# A nanobody against an archaeal DUF5659 protein

The starting design is a nanobody of 122 residues, set against a DUF5659 domain-containing protein from a Thorarchaeota archaeon.

Target sequence: MESYKTSDIVLAAYLRLSGCQIIGIEKEGRQGTFVFASVDESLIRTFGLGNATVEPVAFHGAIRQLTTSVRLVDA

Starting nanobody: QVQLQESGGGLVQAGGSLRLSCAASGTIIRLNDVGWYRQAPGKEREFVATIKRSGSTEYADSVKGRFTISRDNAKNTVYLQMNSLKPEDTAVYYCAVLFNWLGLSPSESAYWGQGTQVTVSS

Predicted structure:
Amino acid sequence: MESYKTSDIVLAAYLRLSGCQIIGIEKEGRQGTFVFASVDESLIRTFGLGNATVEPVAFHGAIRQLTTSVRLVDA
Amino acid sequence: QVQLQESGGGLVQAGGSLRLSCAASGTIIRLNDVGWYRQAPGKEREFVATIKRSGSTEYADSVKGRFTISRDNAKNTVYLQMNSLKPEDTAVYYCAVLFNWLGLSPSESAYWGQGTQVTVSS
């Protein structure tokens, strides 16, 4: 099963709200890469075409949580 | 959804040894701290050992000197070597991936395997 990785926190928050499972964070210095167990390619396509929608408060919360998670992950 | 697979349990005489494995596909184990916990019938699940993704280890007092936790990140696997087993070690052993980056307690951050039975006869 292929993992999906992204350092784009906007995409990561969208994927998280869409129900994708984060399995860890790879960290290089202060930069974090979110690792998902798997991601339906249709979600990636929807996001890339500018067609993704989110509830704004949930999305803001997801961004904050992911930002905090990067800081909490140690090497 | 990634599954954790424990193996290596079984029936063993007191004084014997077993080696438990916790494996998963991908990188979920390599990227995280991992713990072993156990639950005897009628009791609450209790801590046995943890290994951080850095390699640092911690053990419950009841198993120190007898159990050794280790990891093989290339195989995305964590092991629990259990030596000098006692009847009191009889339990279902669970591995758990610990998402410590969630900022919650270890039990609240845990992603559990299905468990493997260890039975130590006198």

Numbering runs sequentially along each chain, without an antibody scheme. All structures and binding outcomes here are computed predictions, with no experiment behind them.

The nanobody sits on the target strand running from Ile23 to Lys27. In its CDR1 loop, Ile28 packs against target Ile23, Leu31 covers target Gly24 and Val35, Arg30 forms a salt bridge with target Glu26, and Asn32 hydrogen-bonds to the strand's backbone. From CDR2, Arg53 bonds to the backbone of target Ile25 and Asp74. In CDR3, Phe99 rests on target Ile23, while Trp101 lies between the strand and the helix carrying target Ser69, Leu72 and Val73.

## The three loops around the strand

Trial 1 makes the change L104N, at a CDR3 leucine with no steady target contact. In this variant, the binder's predicted hold on the target is about the same, and the starting design remains the current lead. Asn104 also finds no lasting partner, which may explain the tolerance. A backbone hydrogen bond from binder Val2 to target Gln21 disappears at little apparent cost.

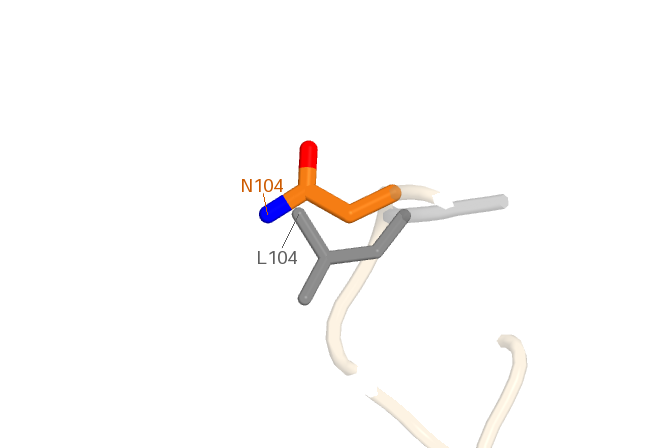
L104N, with the old side chain in gray and the new in orange; target residues, blue in these close-ups, are too distant to appear here. The close-ups each come from a single predicted structure, whose polar contacts are dashed; some don't hold up in repeat predictions, and the text doesn't count them.

Trial 2, L31I/R53H, alters the leucine over target Gly24 and Val35 and the arginine bonded to target Ile25 and Asp74. As a result, predicted affinity drops sharply. The variant cannot be placed reliably on the target. Histidine lacks arginine's reach and isoleucine branches closer to the backbone, so either could be responsible.

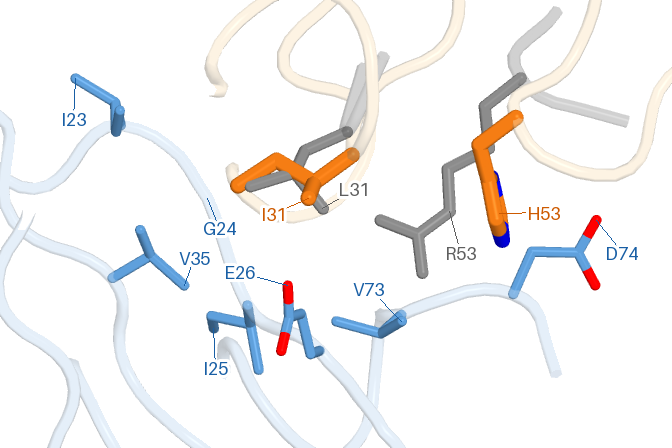
L31I/R53H beside target Ile23 through Glu26, Val35, Val73 and Asp74.

Trial 3 is W101Y/Y111T. Binder Trp101 touches target Ile22 through Ile25, Ser69, Leu72 and Val73, whereas Tyr111 only grazes target Gln21. The pair presumably makes the binder far superior to the current lead, and both changes are carried forward. Tyr101 keeps target Ile25, Leu72, Val73 and the backbone bond to Ser69. Binder Leu102 now reaches target Ile22, and Thr111 still skims Gln21. The smaller ring may let the loop settle, although this trial cannot separate the two changes.

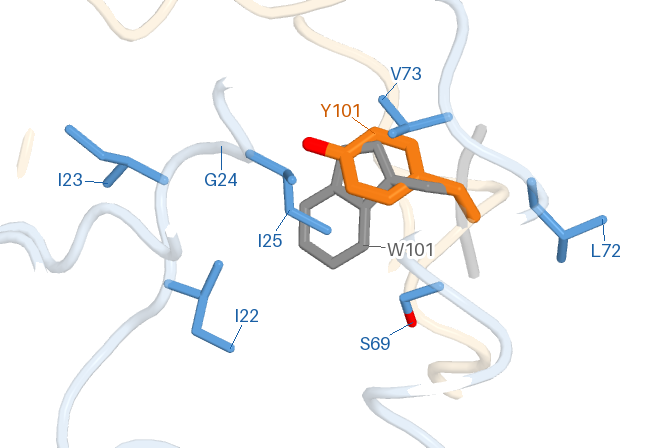
W101Y among target Ile22 through Ile25, Ser69, Leu72 and Val73.

Trial 4, L31F/Y101W, enlarges the leucine on target Gly24, Glu26 and Val35 and the tyrosine on target Ile25, Leu72 and Val73. The modelled hold is much weaker, and no dependable binding position emerges. Two larger rings may crowd the strand between them.

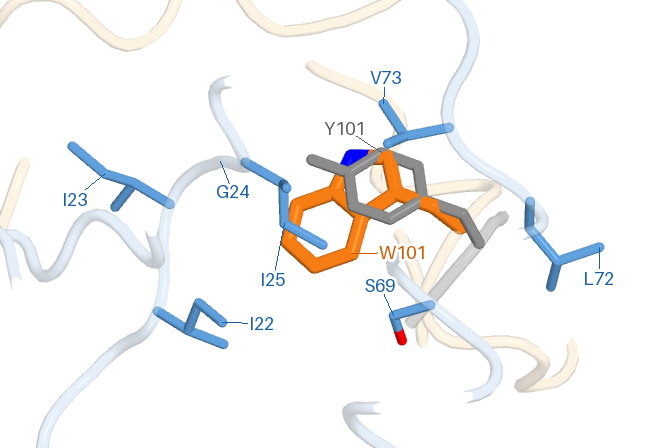
Y101W with target Ile22 through Ile25, Ser69, Leu72 and Val73.

## CDR2 and the approach to target Asp74

Trial 5 makes R53L alone. In the current lead, this arginine bonds to the backbone of target Ile25 and Asp74 and packs against Val73 and Asp74. Predicted affinity falls steeply, leaving no trustworthy model of the complex. Leucine offers hydrophobic surface but no side-chain hydrogen bonds, so arginine's long reach and polar tip probably matter.

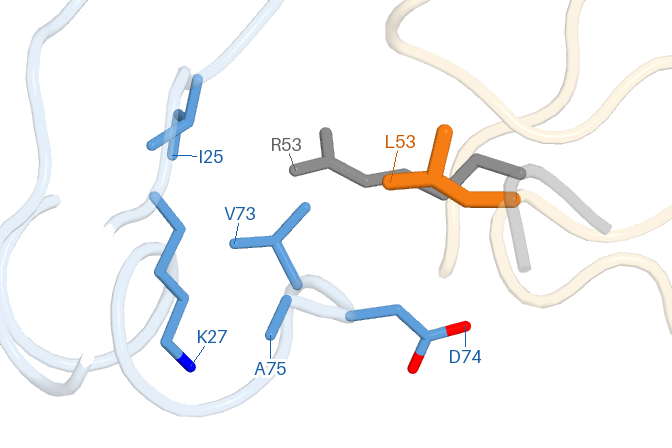
R53L, overlaid on the earlier design's pose, near target Ile25, Lys27, Val73 and Asp74.

Trial 6, S54K, replaces a serine that just brushes target Asp74. The binder is expected to be superior, and this becomes the current lead. Lys54 packs against Asp74, while binder Arg53 trades its packing and backbone bond there for a salt bridge. Binder Asp33 also no longer sits close to that like charge. Added positive charge plausibly suits this acidic spot.

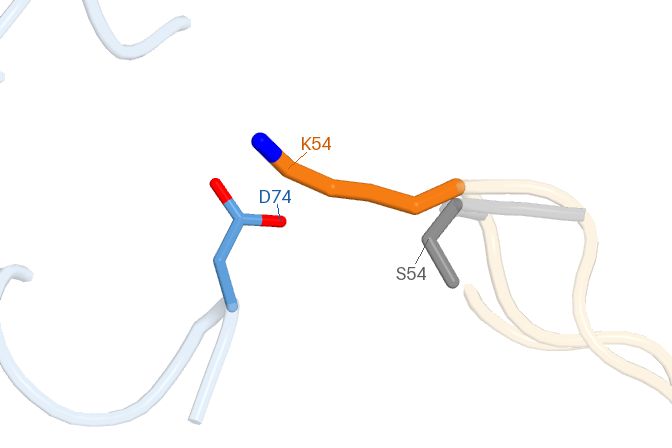
S54K next to target Asp74.

Trial 7 combines N32S/R53F/L102I. Binder Asn32 bonds to the backbone of target Ile23, Arg53 links target Ile25 and Asp74, and Leu102 packs on target Ile22 with a backbone bond to Arg16. The predicted hold is far weaker, and the binder's placement becomes uncertain. Losing the arginine could suffice, so we learn little about the other two positions.

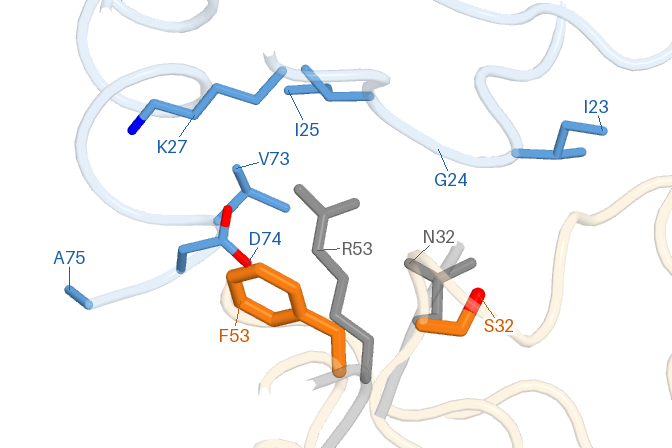
R53F and N32S, overlaid on the earlier pose, near target Ile23 through Ile25, Val73 and Asp74.

## Packing on the strand and helix

Trial 8, I28L/Y101G/L102F, changes the binder residues resting on target Ile23, on the Ile25, Leu72 and Val73 patch, and on Ile22, respectively. Computed affinity decreases greatly, with no credible docked arrangement. Glycine likely leaves the hydrophobic patch uncovered and loosens the loop, though the other changes may contribute.

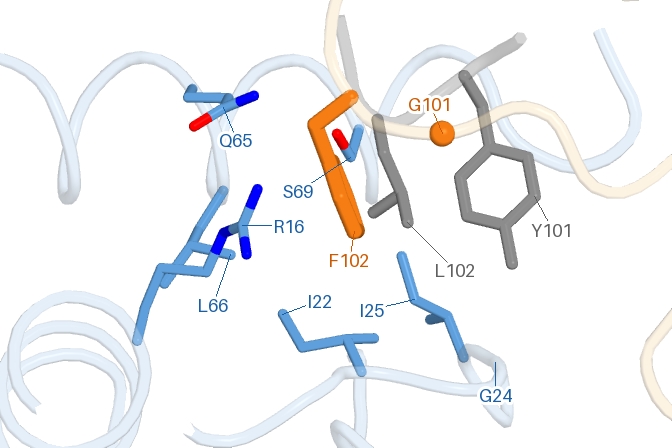
L102F and Y101G near target Arg16, Ile22, Ile25, Gln65 and Ser69.

Trial 9, L31I/R53Y/Y101F, alters the leucine over target Gly24 and Val35, the arginine paired with target Asp74, and the tyrosine against the helix. It presumably makes the binder far inferior to the current lead. No reliable pose is found. With Arg53 gone too, we cannot judge whether the hydroxyl of Tyr101 matters.

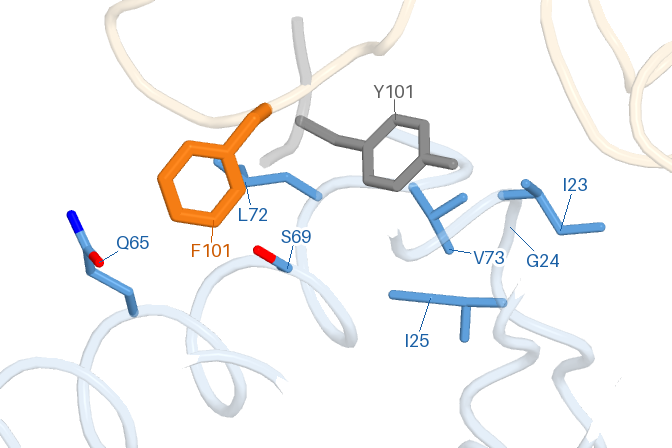
Y101F, overlaid on the earlier pose, among target Ile23 through Ile25, Ser69, Leu72 and Val73.

Trial 10, I28F/R53F/F99L, replaces both binder residues flanking target Ile23, along with the arginine that spans target Ile25 and Asp74. The modelled hold is much weaker, and the complex is poorly defined. Phenylalanine can supply neither the arginine's hydrogen bond nor its salt bridge, which may mask any effect around Ile23.

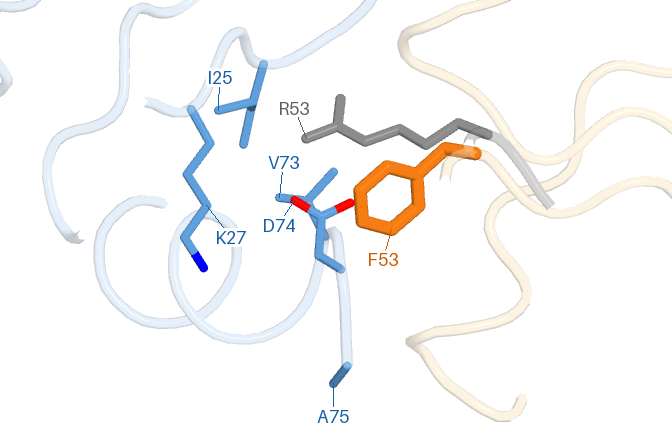
R53F, overlaid on the earlier pose, beside target Ile25, Lys27, Val73 and Asp74.

Trial 11 is L31W/F99I, changing the leucine on target Gly24 and Val35 and the phenylalanine on target Ile23. Predicted affinity decreases sharply. Trp31 keeps the leucine's partners and adds target Lys5 and Glu26, but Ile99 leaves Ile23 and only grazes Ile22. The wider contact may not repay the lost packing, or the tryptophan may itself fit poorly.

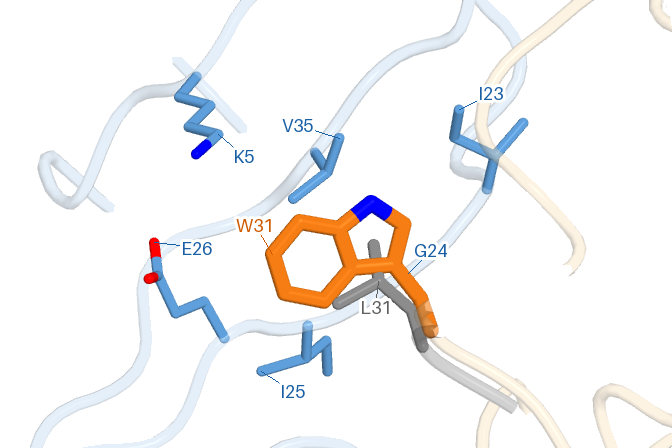
L31W against target Lys5, Ile23 through Glu26 and Val35.

## CDR3 and its target neighbours

Trial 12 makes Y101W by itself, replacing the ring on target Ile25, Leu72 and Val73. The binder is predicted to be far inferior to the current lead. Trp101 adds target Ile22, Gly24 and Ser69 to its packing, and binder Leu31 gains target Ile23. However, binder Leu102 loses target Ile22 and Arg53 loses target Val73. In this version of the loop, the larger ring seems to gain contact at its neighbours' expense.

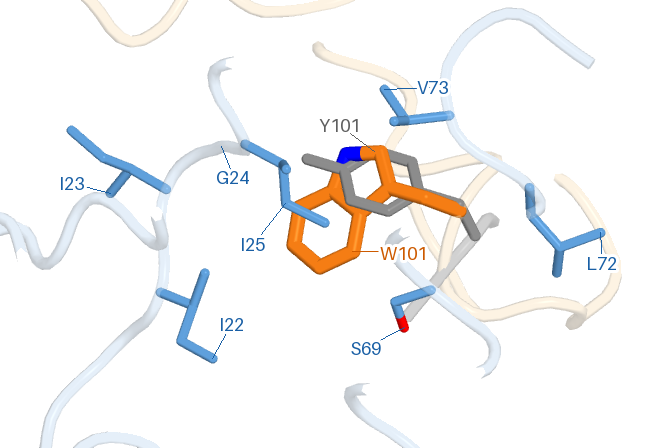
Y101W between target Ile22 through Ile25 and Ser69, Leu72 and Val73.

Trial 13, T111K, changes a threonine that lightly touches target Gln21. The predicted hold is essentially unchanged, and the current lead stays. Lys111 has no persistent contact, consistent with a position at the rim of the interface.

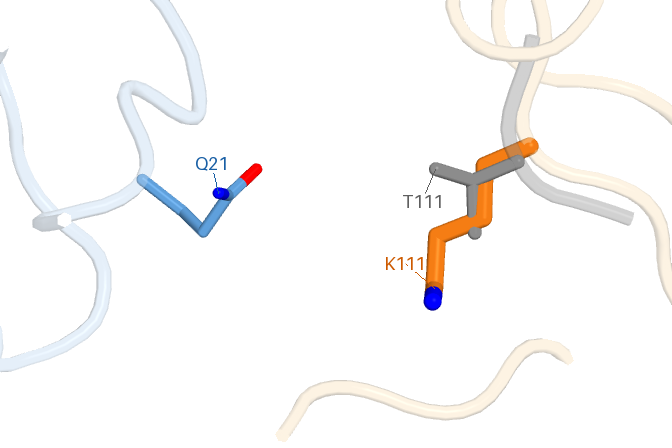
T111K near target Gln21.

Trial 14 combines Y101W/G103L/L104N. Binder Tyr101 covers target Ile25, Leu72 and Val73, Gly103 skims target Gln65, and Leu104 skims target Arg16. Predicted affinity increases, and all three changes enter the current lead. Trp101 spreads across strand and helix, while Leu103 packs on target Leu72 and bonds through its backbone to Gln65. Asn104 merely grazes Gln65. Binder Leu102 moves from target Ile22 to Arg16 and Gln65, and Ser105 gains a hydrogen bond to Arg16.

Since Y101W alone does badly, the rearranged loop probably makes the tryptophan workable. Leu103 is a plausible contributor, given the neutral result for L104N earlier, but it is never tested alone.

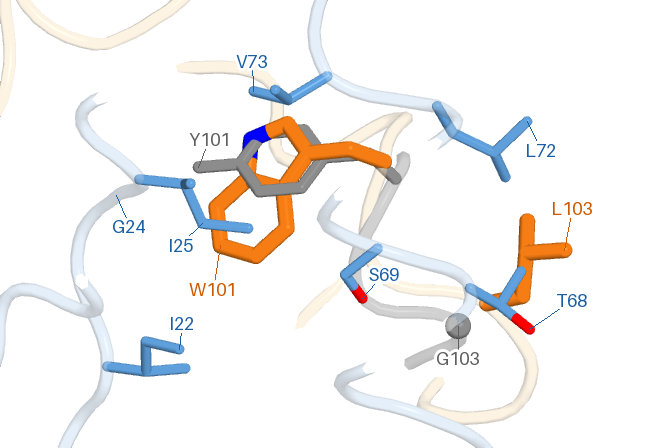
Y101W and G103L with target Ile22, Gly24, Ile25, Thr68, Ser69, Leu72 and Val73.

## The two ends of the interface

Trial 15, R53G, removes the side chain that bonds to target Ile25, packs on Val73 and Asp74, and pairs with the latter's charge. The binder is presumably far inferior as a result. It has no convincing position on the target, suggesting that even the extended CDR3 contact cannot replace this anchor.

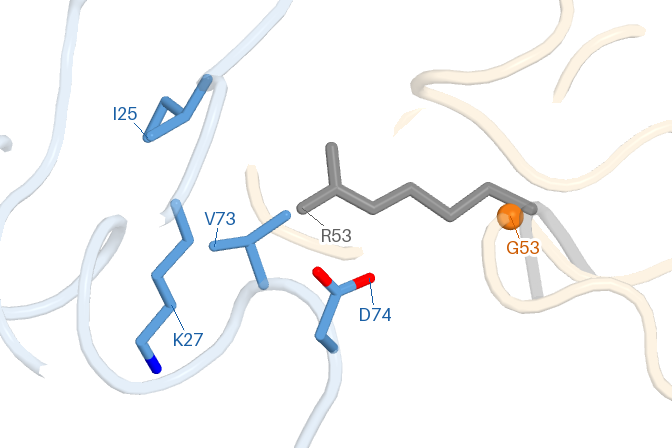
R53G near target Ile25, Lys27, Val73 and Asp74.

Trial 16, L31W/W101N, changes the leucine over target Gly24 and Val35 and the tryptophan spanning strand and helix. The computed hold is much weaker, and the model gives no secure placement. Small, polar asparagine is probably a poor cover for the hydrophobic patch, and bulk at position 31 may add to the problem.

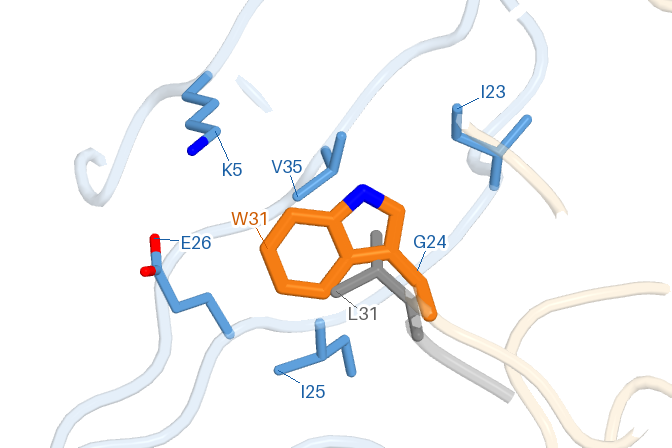
L31W beside target Lys5, Ile23 through Glu26 and Val35.

Trial 17 is T27N/L102F. Binder Thr27 brushes target Ile23 and Val35, and Leu102 packs on target Arg16 and Gln65. Predicted affinity drops steeply. Asn27 only skims target Ser3, Lys5 and Ile23, and Phe102 keeps the leucine's partners, but binder Leu103 loses its backbone bond to Gln65. The ring may nudge the loop aside, though the contacts hardly explain so large a loss.

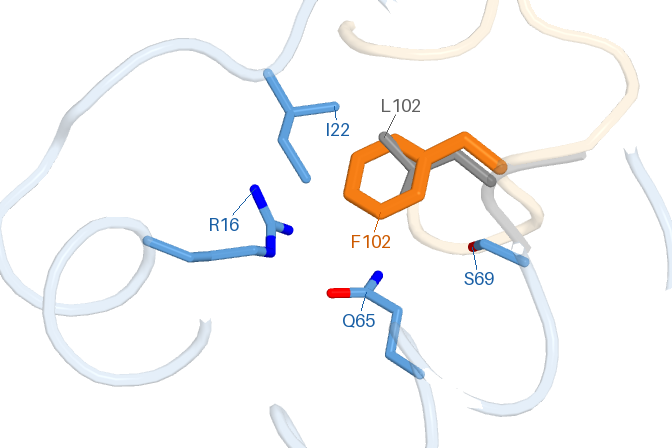
L102F among target Arg16, Ile22, Gln65 and Ser69.

Trial 18, N104P, replaces the asparagine grazing target Gln65. It presumably makes the binder inferior to the current lead. Pro104 packs on Gln65, and binder Leu103 gains packing on target Gln65 and Thr68 and a backbone bond to Arg16. Meanwhile, binder Leu102 loses its packing on Arg16 and Gln65, and Trp101 its packing on target Ser69. Proline's restricted backbone likely reshapes a loop that accepts either leucine or asparagine here.

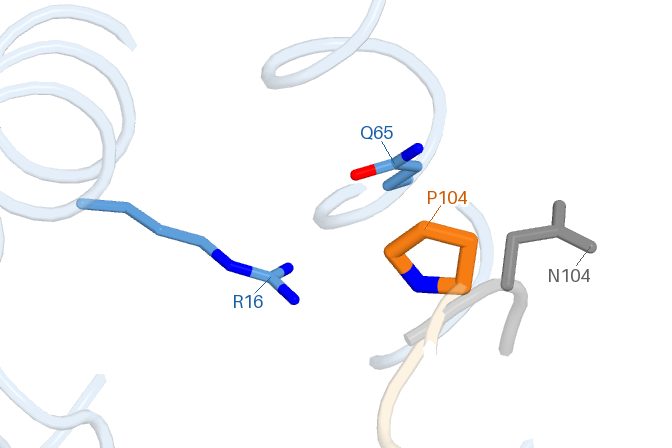
N104P beside target Arg16 and Gln65.

## What this surface asks of a binder

The best design comes from trial 14 and differs from the start by S54K/G103L/L104N/Y111T, with position 101 back at tryptophan. Its interface is modelled confidently, and it is predicted to bind far better than the start.

Final nanobody: QVQLQESGGGLVQAGGSLRLSCAASGTIIRLNDVGWYRQAPGKEREFVATIKRKGSTEYADSVKGRFTISRDNAKNTVYLQMNSLKPEDTAVYYCAVLFNWLLNSPSESATWGQGTQVTVSS

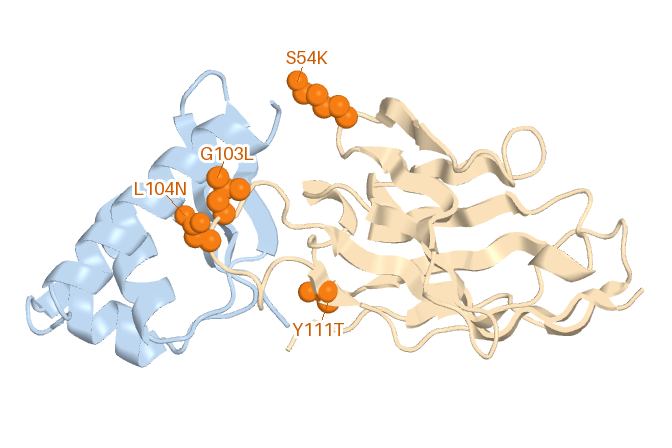
The final complex, with the target in pale blue, the binder in pale orange and side chains that differ from the start as orange spheres.

The predictions favor arginine at binder position 53, linking the backbone of target Ile25 to Asp74, with lysine beside it at 54. They also favor an aromatic ring at binder position 101, over target Ile25, Leu72 and Val73. Tyrosine is preferred when the loop carries Gly103 and Leu104, while tryptophan works well with Leu103 and Asn104. In that arrangement, binder Leu102 and Leu103 pack against target Arg16, Gln65 and Leu72, and binder Ser105 and Glu108 give Arg16 a hydrogen bond and a salt bridge.

Along the strand, the favored designs keep binder Ile28 and Phe99 on target Ile23, Leu31 over target Gly24 and Val35, Asn32 on the backbone, and Arg30 paired with target Glu26. None of these is changed alone, so their individual importance is less certain. Binder position 111 accepts threonine or lysine about equally.

The predictions argue most clearly against replacing Arg53, and also against proline at 104. Small residues at 101, replacements for Leu31 and phenylalanine at 102 appear only in combinations that fare badly. Extra contact from one large side chain is best judged by what happens to its neighbours.